# Design review: a minibinder for a Bifidobacterium magnum IrrE N-terminal-like protein

The binder covers a surface of strands and adjoining loops on the IrrE N-terminal-like domain-containing protein from Bifidobacterium magnum. Leucine, proline, tryptophan, valine and cysteine make much of this surface nonpolar, while serine and threonines offer hydrogen bonds.

Target sequence: MRAAYSNVSGLTIATSRHLPNGWCGVYCKATKTILLDERLTYTAKRCTLTHELIHWMRGDDNCDEESERRTRELTALTLIGVEEYAQLEEQYSGNIWRIADELDVIPSIVRDFCTHCANHPEMRCDVWSR

Starting binder, 93 residues: PSVEERVRQIMAALRRSRSSDGSPDDQASRFYEELKEAIRRVLGPDGELEPVDEGNDKQKALLALDDSLVIFVFDKKTGETQAVILTRKDPLN

The two are predicted to dock like this:
Amino acid sequence: MRAAYSNVSGLTIATSRHLPNGWCGVYCKATKTILLDERLTYTAKRCTLTHELIHWMRGDDNCDEESERRTRELTALTLIGVEEYAQLEEQYSGNIWRIADELDVIPSIVRDFCTHCANHPEMRCDVWSR
Amino acid sequence: PSVEERVRQIMAALRRSRSSDGSPDDQASRFYEELKEAIRRVLGPDGELEPVDEGNDKQKALLALDDSLVIFVFDKKTGETQAVILTRKDPLN
């Protein structure tokens, strides 16, 4: 968890074993609460927490498909550096599982990063680094 | 009854039974037990209410109900209670 986000006044970050089936995490704007499924691996918790933190920063509330898509894009850009990815793609070309392992992210993050890069081959999106 | 109607009934039961005695800390300490009793009255036996560890200003509890998650909150500063119902917007598969 990034320290700069974990201590913002009023935001609760917690885990639960009792989230509805299929929920990895959730952000609730009305109560300023992020919940993660306690049963996730450490890597999956980190990825999911990043995703929910981005919802929090964007002010999302029970978001529609477009907001979720944008959040997935931003999550991938936050967790994956362009230069590091380029080196791993050169070494493991197309092996998303191996690349995800090396980056310590879940495979869907790599997939979302690849989708972004395919749509923006000339851009570096450093949203969170700036 | 819908998740919304059951939650409204729980909150109404909680408001009728909730004690305003004592300090805000005393009221917060009773929140979970009073909420459990309200849930029992509306839903019958219920062992699934889960407290959430957090800071000093609010007490929160979670109830999974059908395919929804309900977050109950007591705010020590205002003395108010609220409930928020979360439902997954699109099914994933």
């Amino acid at each position: 968890m990034r320290a700069a986000y974990s201590n913002v006044s009023g935001l609760t970050i917690a885990t639960s074993r009792h989230l509805p089936n299929g929920w990895c995490g959730v952000y609730c704007k009305a109560t300023k609460t992020i919940l993660l499924d306690e049963r996730l691996t450490y890597t999956a918790k980190r990825c999911t927490l990043t995703h929910e933190l981005i919802h929090w920063m964007r002010g999302d509330d029970n978001c529609d498909e477009e907001s979720e898509r944008r959040t997935r894009e931003l999550t991938a850009l936050t967790l994956i550096g362009v230069e590091e990815y380029a080196q791993l793609e050169e070494q493991y070309s197309g092996n998303i599982w191996r690349i995800a392992d090396e980056l310590d992210v879940i495979p869907s993050i790599v997939r979302d990063f690849c989708t972004h890069c395919a749509n923006h081959p000339e851009m570096r999106c450093d949203v969170w680094s700036r | 009854p819908s998740v919304e109607e059951r939650v409204r009934q729980i909150m109404a039961a909680l408001r009728r039974s909730r004690s305003s005695d004592g300090s805000p800390d005393d009221q917060a300490s009773r929140f979970y037990e009073e909420l459990k009793e309200a849930i029992r009255r509306v839903l019958g036996p219920d062992g699934e209410l889960e407290p959430v560890d957090e800071g000093n200003d609010k007490q929160k509890a979670l109830l999974a109900l059908d395919d929804s998650l309900v977050i109950f909150v007591f705010d020590k500063k205002t003395g108010e209670t609220q409930a928020v119902i979360l439902t997954r917007k699109d099914p994933l598969n």

All structures here are modeled, and the changes in binding are estimates that no experiment has checked.

The starting binder meets the target mainly through its strands. Binder L69 lies against target L19, P20 and W23, and binder L86 against target W23, V26 and C28. Binder L62, I71, V73 and V84 together cover target C28, A30, T31, T33 and L35. Hydrogen bonds join binder E50 to target S16, and binder K60 to target T12, T33 and the backbone of T31.

Each design edits the incumbent, the best binder so far, and is compared with it. Edit positions always refer to the binder.

## 1. Positions 48 and 53

With E to L at position 48 and D to M at position 53, predicted affinity falls. Binder E48 grazes target H18, whereas the leucine has no lasting partner. The methionine only brushes target T12, as the aspartate does, and binder K89 loses target C63. Trading charges for nonpolar groups apparently gains little when they find nothing to cover.

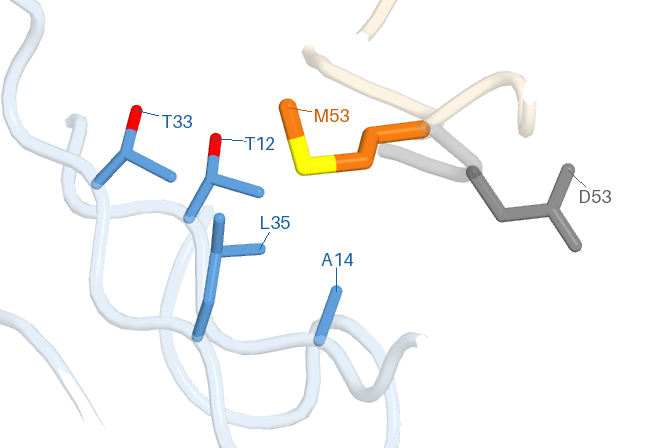
D to M at position 53, with the old side chain gray, the new one orange, and target T12, A14, T33 and L35 blue. Only one of the repeated predictions is pictured each time, with dashes for its possible hydrogen bonds; the text follows the consensus of the predictions, so the two can differ.

## 2. Positions 54 and 69

Changing E to R at position 54 and L to F at position 69 is expected to give a weaker binder. Neither residue at 54 engages the target steadily. Binder F69 keeps the leucine's partners and adds target H18 and L35, so the contacts do not explain the decline.

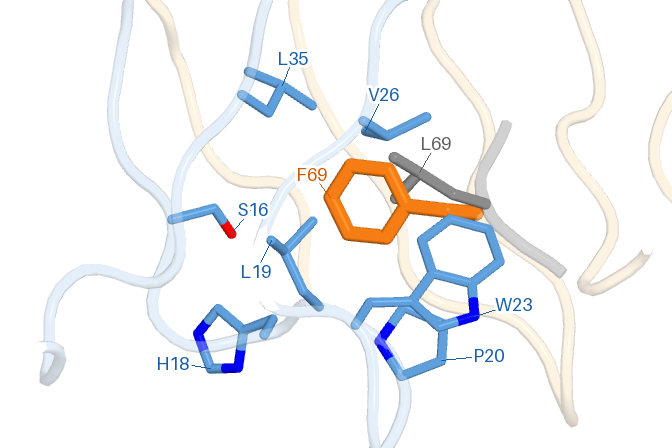
L to F at position 69, shown with target H18, L19, P20, W23 and L35.

## 3. Positions 52 and 86

This design combines V to A at position 52 with L to S at position 86, and predicted affinity falls sharply. Binder V52 only skims target T12 and A14, while binder L86 sits against target W23, V26 and C28. The edited binder cannot be placed reliably. A small polar serine probably suits that nonpolar patch poorly, though either edit could contribute.

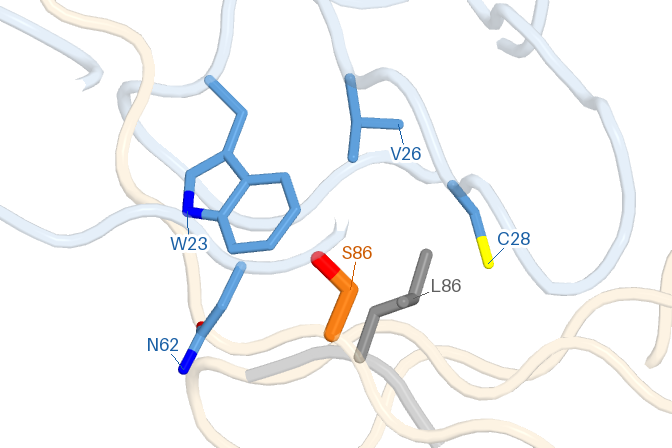
L to S at position 86, with target W23, V26 and C28.

## 4. Positions 62 and 84

A much weaker binder is expected from L to Y at position 62 with V to S at position 84. In the incumbent, L62 meets target L35 and V84 covers target C28, A30 and T31. No dependable pose emerges after the edits, so crowding by tyrosine and lost nonpolar contact with serine are only possible explanations.

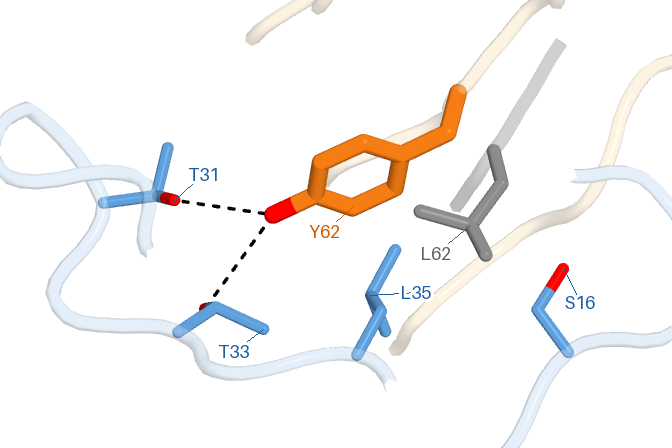
L to Y at position 62, with target S16, T31, T33 and L35.

## 5. Position 64

A to S at position 64 leaves predicted affinity about the same. The alanine lightly touches target H18, and the serine is similarly peripheral to target H18 and P20. The added hydroxyl seems to matter little in this pose, and the starting binder remains the incumbent.

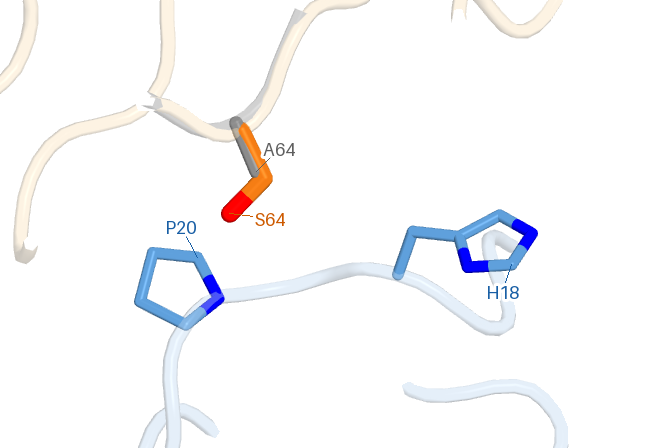
A to S at position 64, beside target H18 and P20.

## 6. Positions 60 and 86

Predicted affinity falls steeply with K to F at position 60 and L to F at position 86. Phenylalanine cannot supply the lysine's side-chain hydrogen bonds to target T12, T31 and T33, and it may be too bulky where binder L86 meets target W23, V26 and C28. Without a trustworthy pose, both explanations are tentative.

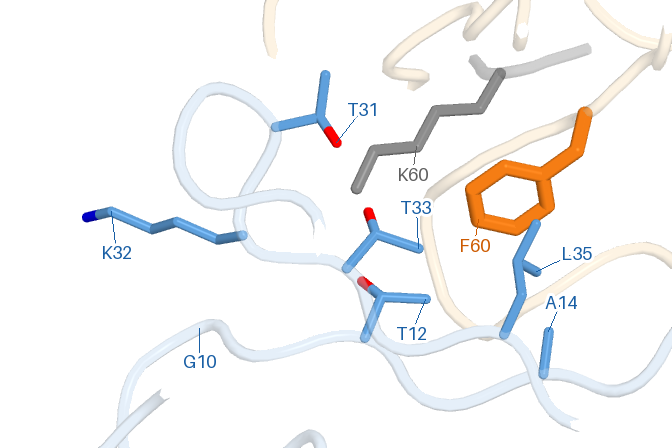
K to F at position 60, with target T12, T31, K32 and T33.

## 7. Position 90

After D to S at position 90, predicted affinity is essentially unchanged. The pose shifts, and a faint aspartate contact with target E65 gives way to serine resting on target W23. Binder R88 takes over from binder K89 against target C63. These exchanges may balance out, and the edit is not kept.

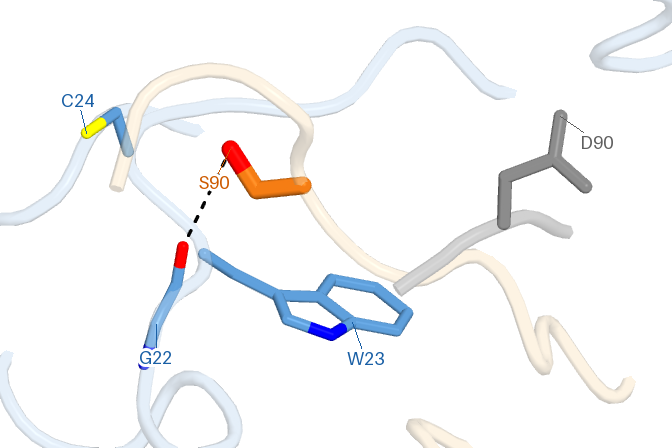
D to S at position 90 near target G22, W23 and C24, with the old binder overlaid on the new pose.

## 8. Positions 86 and 90

With L to A at position 86 and D to E at position 90, the design is expected to be a weaker binder. Alanine scarcely reaches target W23, V26 and C28, which the leucine covers. Position 90 merely trades a marginal contact with target E65 for one with target E68. The lost packing is the likelier cause, although it is not isolated.

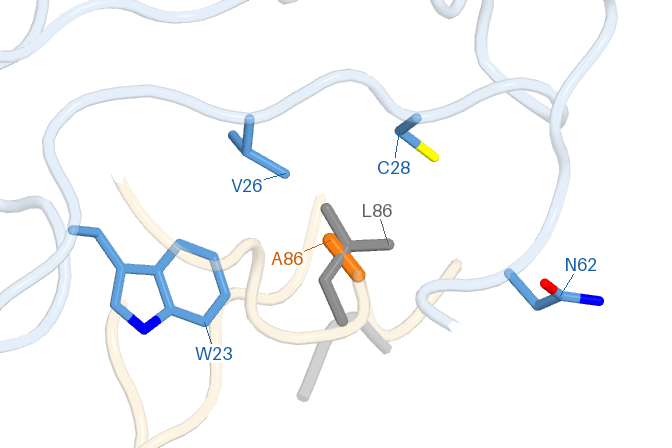
L to A at position 86, with target W23, V26 and C28.

## 9. Positions 53 and 89

The edits are D to Y at position 53 and K to P at position 89, and predicted affinity rises. Where the aspartate only grazes target T12, the tyrosine lies against target S6 and T12. The proline gives up the lysine's packing with target C63 and D64, keeping just a light touch on C63, and binder E50 loses target H18. The ring's reach may help, as may a stiffer loop from proline. Both edits enter the new incumbent.

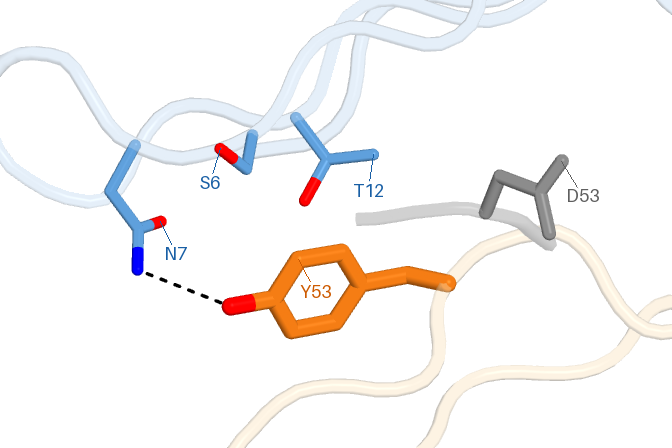
D to Y at position 53, with target S6, N7 and T12.

## 10. Positions 69 and 92

Pairing L to F at position 69 with L to Y at position 92 gives what is expected to be a far weaker binder. In a shifted pose, binder F69 meets target H18, L19 and L35 but loses target P20 and W23. Position 92 loses its slight contact with target R72, and binder Y53 leaves target T12. The larger ring at 69 may fit this loop less well than leucine, consistent with design 2, but neither design tests it alone.

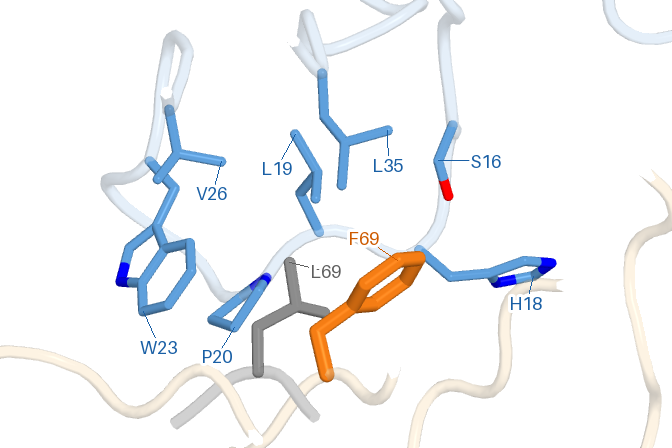
L to F at position 69, among target H18, L19, P20, W23 and L35.

## 11. Position 64

When A to S at position 64 is made in the present incumbent, predicted affinity falls sharply. Alanine's glancing contact with target H18 becomes a hydrogen bond to that residue's backbone, but the pose moves and binder Y53 loses target S6 and T12. Since this edit is neutral in design 5, its cost seems to depend on the rest of the binder. A new hydrogen bond need not repay the packing lost elsewhere.

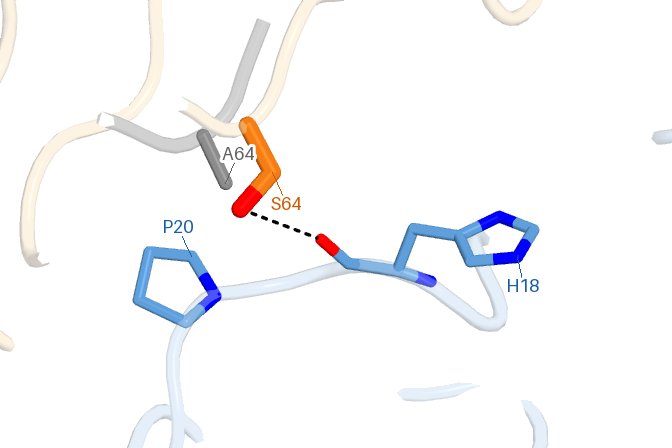
A to S at position 64, with target H18 and P20.

## 12. Position 57

D to L at position 57 brings a large fall in predicted affinity. Neither side chain at this loop position holds a target contact. Binder Y53 loses target S6 and binder I71 loses target T33, while binder E50 regains target H18. Aspartate often stabilizes turns, so the effect may run through the binder's own shape, but direct contacts do not account for it.

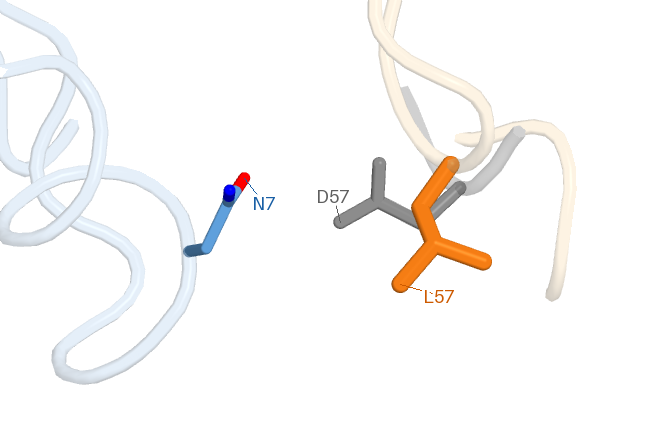
D to L at position 57, with target N7.

## 13. Positions 90 and 91

With D to S at position 90 and P to S at position 91, the design is expected to be a stronger binder. Beforehand, binder D90 has no stable partner and binder P91 just skims target G22 and C24. Now binder S90 forms a backbone-to-backbone hydrogen bond with target G25 and also bonds to the backbone of target Y27. Both serines hydrogen-bond to target E52.

Elsewhere, binder E50 regains target H18 and binder E54 bonds to target T12, while binder Y53 loses target S6 and T12. Removing proline may free the loop to settle here, and removing aspartate may ease its approach to the acidic target E52. Serine at 90 alone is neutral in design 7, which suggests that its neighbors matter. Both edits carry forward.

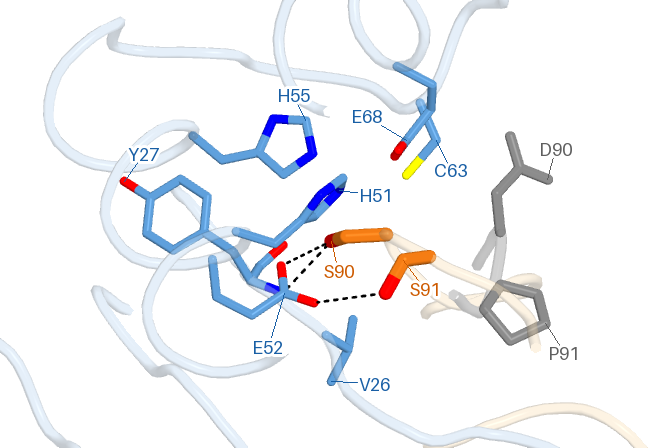
D to S at position 90 and P to S at position 91 near target Y27, H51 and E52, with the old binder overlaid on the new pose.

## 14. Position 88

Predicted affinity rises with R to H at position 88. The arginine lies against target C63 and bonds to its backbone, whereas the histidine only brushes target W23 and V26. The benefit therefore looks indirect: binder Y53 and K60 gain packing against target T12, and K60 bonds to the backbone of target K32. Binder E50 loses target H18, and binder E54 loses its bond to target T12. This design becomes the incumbent.

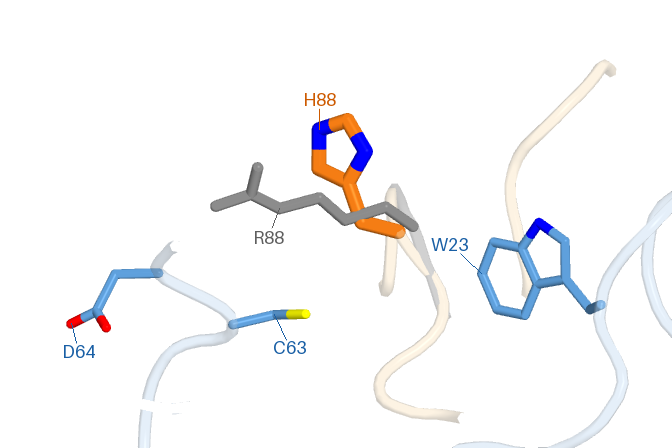
R to H at position 88, with target W23, C63 and D64.

## 15. Positions 64 and 92

A to S at position 64 together with L to R at position 92 is expected to make a weaker binder. Position 64 stays peripheral, near target H18, L19 and P20. In the incumbent, L92 nestles among target C47, H51, I106 and I109, but the arginine leaves that site and only grazes target N21 through C24. Binder Y53 and K60 also lose packing against target T12.

New contacts, including a backbone hydrogen bond between binder S91 and target C24, apparently fail to compensate. A charge plausibly suits the leucine's largely nonpolar site poorly, though S64 may share the cost.

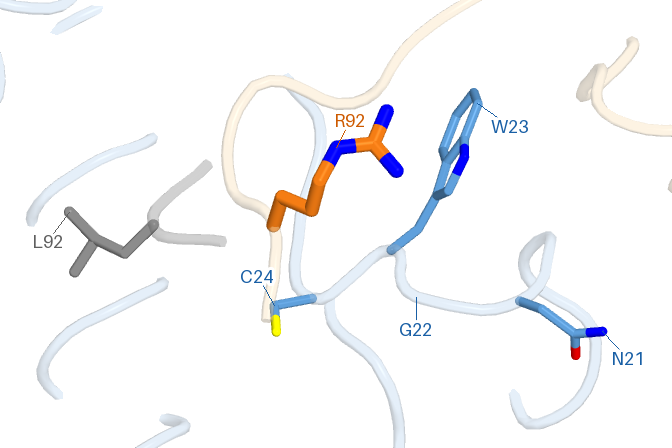
L to R at position 92 near target N21, G22, W23 and C24, with the old binder overlaid on the new pose.

## 16. Positions 64 and 82

For A to S at position 64 with Q to E at position 82, predicted affinity falls. The serine extends alanine's faint contact with target H18 to target L19 and P20, and either residue at 82 hardly reaches target A30 and T31. Binder K60 loses packing against target T12, as does binder I71 against target T33. Those losses may matter, but cannot be assigned to either edit.

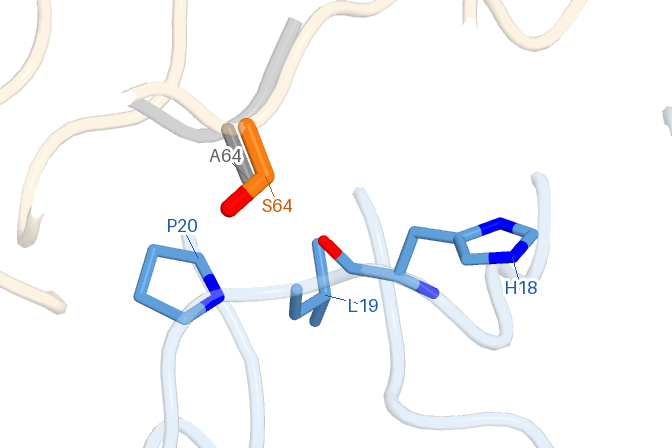
A to S at position 64, with target H18, L19 and P20.

## The resulting binder and the target's preferences

Design 14 is the best overall and is expected to be a far stronger binder than the start. It carries Y53, H88, P89, S90 and S91, and its interface is modeled with confidence.

Final sequence: PSVEERVRQIMAALRRSRSSDGSPDDQASRFYEELKEAIRRVLGPDGELEPVYEGNDKQKALLALDDSLVIFVFDKKTGETQAVILTHPSSLN

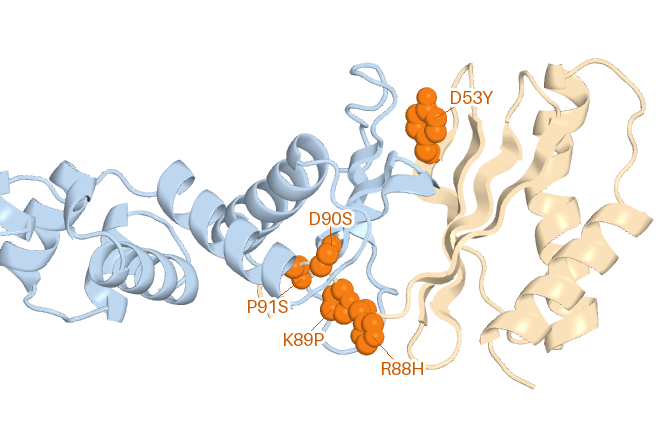
The whole final complex, with the target pale blue, the binder pale orange and side chains that differ from the start as orange spheres.

The predictions favor an aliphatic face on the binder's strands, with L69 and L86 around target W23, and L62, I71, V73 and V84 over the stretch from target C28 to L35. Beside that face, binder E50 hydrogen-bonds to target S16, binder K60 bonds to target T12, T33 and nearby backbone, and the aromatic binder Y53 covers target A4, S6 and T12.

In the binder's closing loop, the predictions favor histidine over arginine at 88, followed by P89 against target W23 and small polar residues at 90 and 91. Binder S90 hydrogen-bonds to target G25, Y27, H51 and E52, while binder S91 rests against target C24 and G25. The nonpolar binder L92 occupies the site lined by target C47, H51, I106 and I109.

The predictions argue against leucine at 57 and against serine at 64, which is neutral at best. With less certainty, because the edits come in pairs, they also disfavor aromatic rings at 60, 62, 69 and 86, serine at 84, very small side chains at 86, and arginine or tyrosine at 92.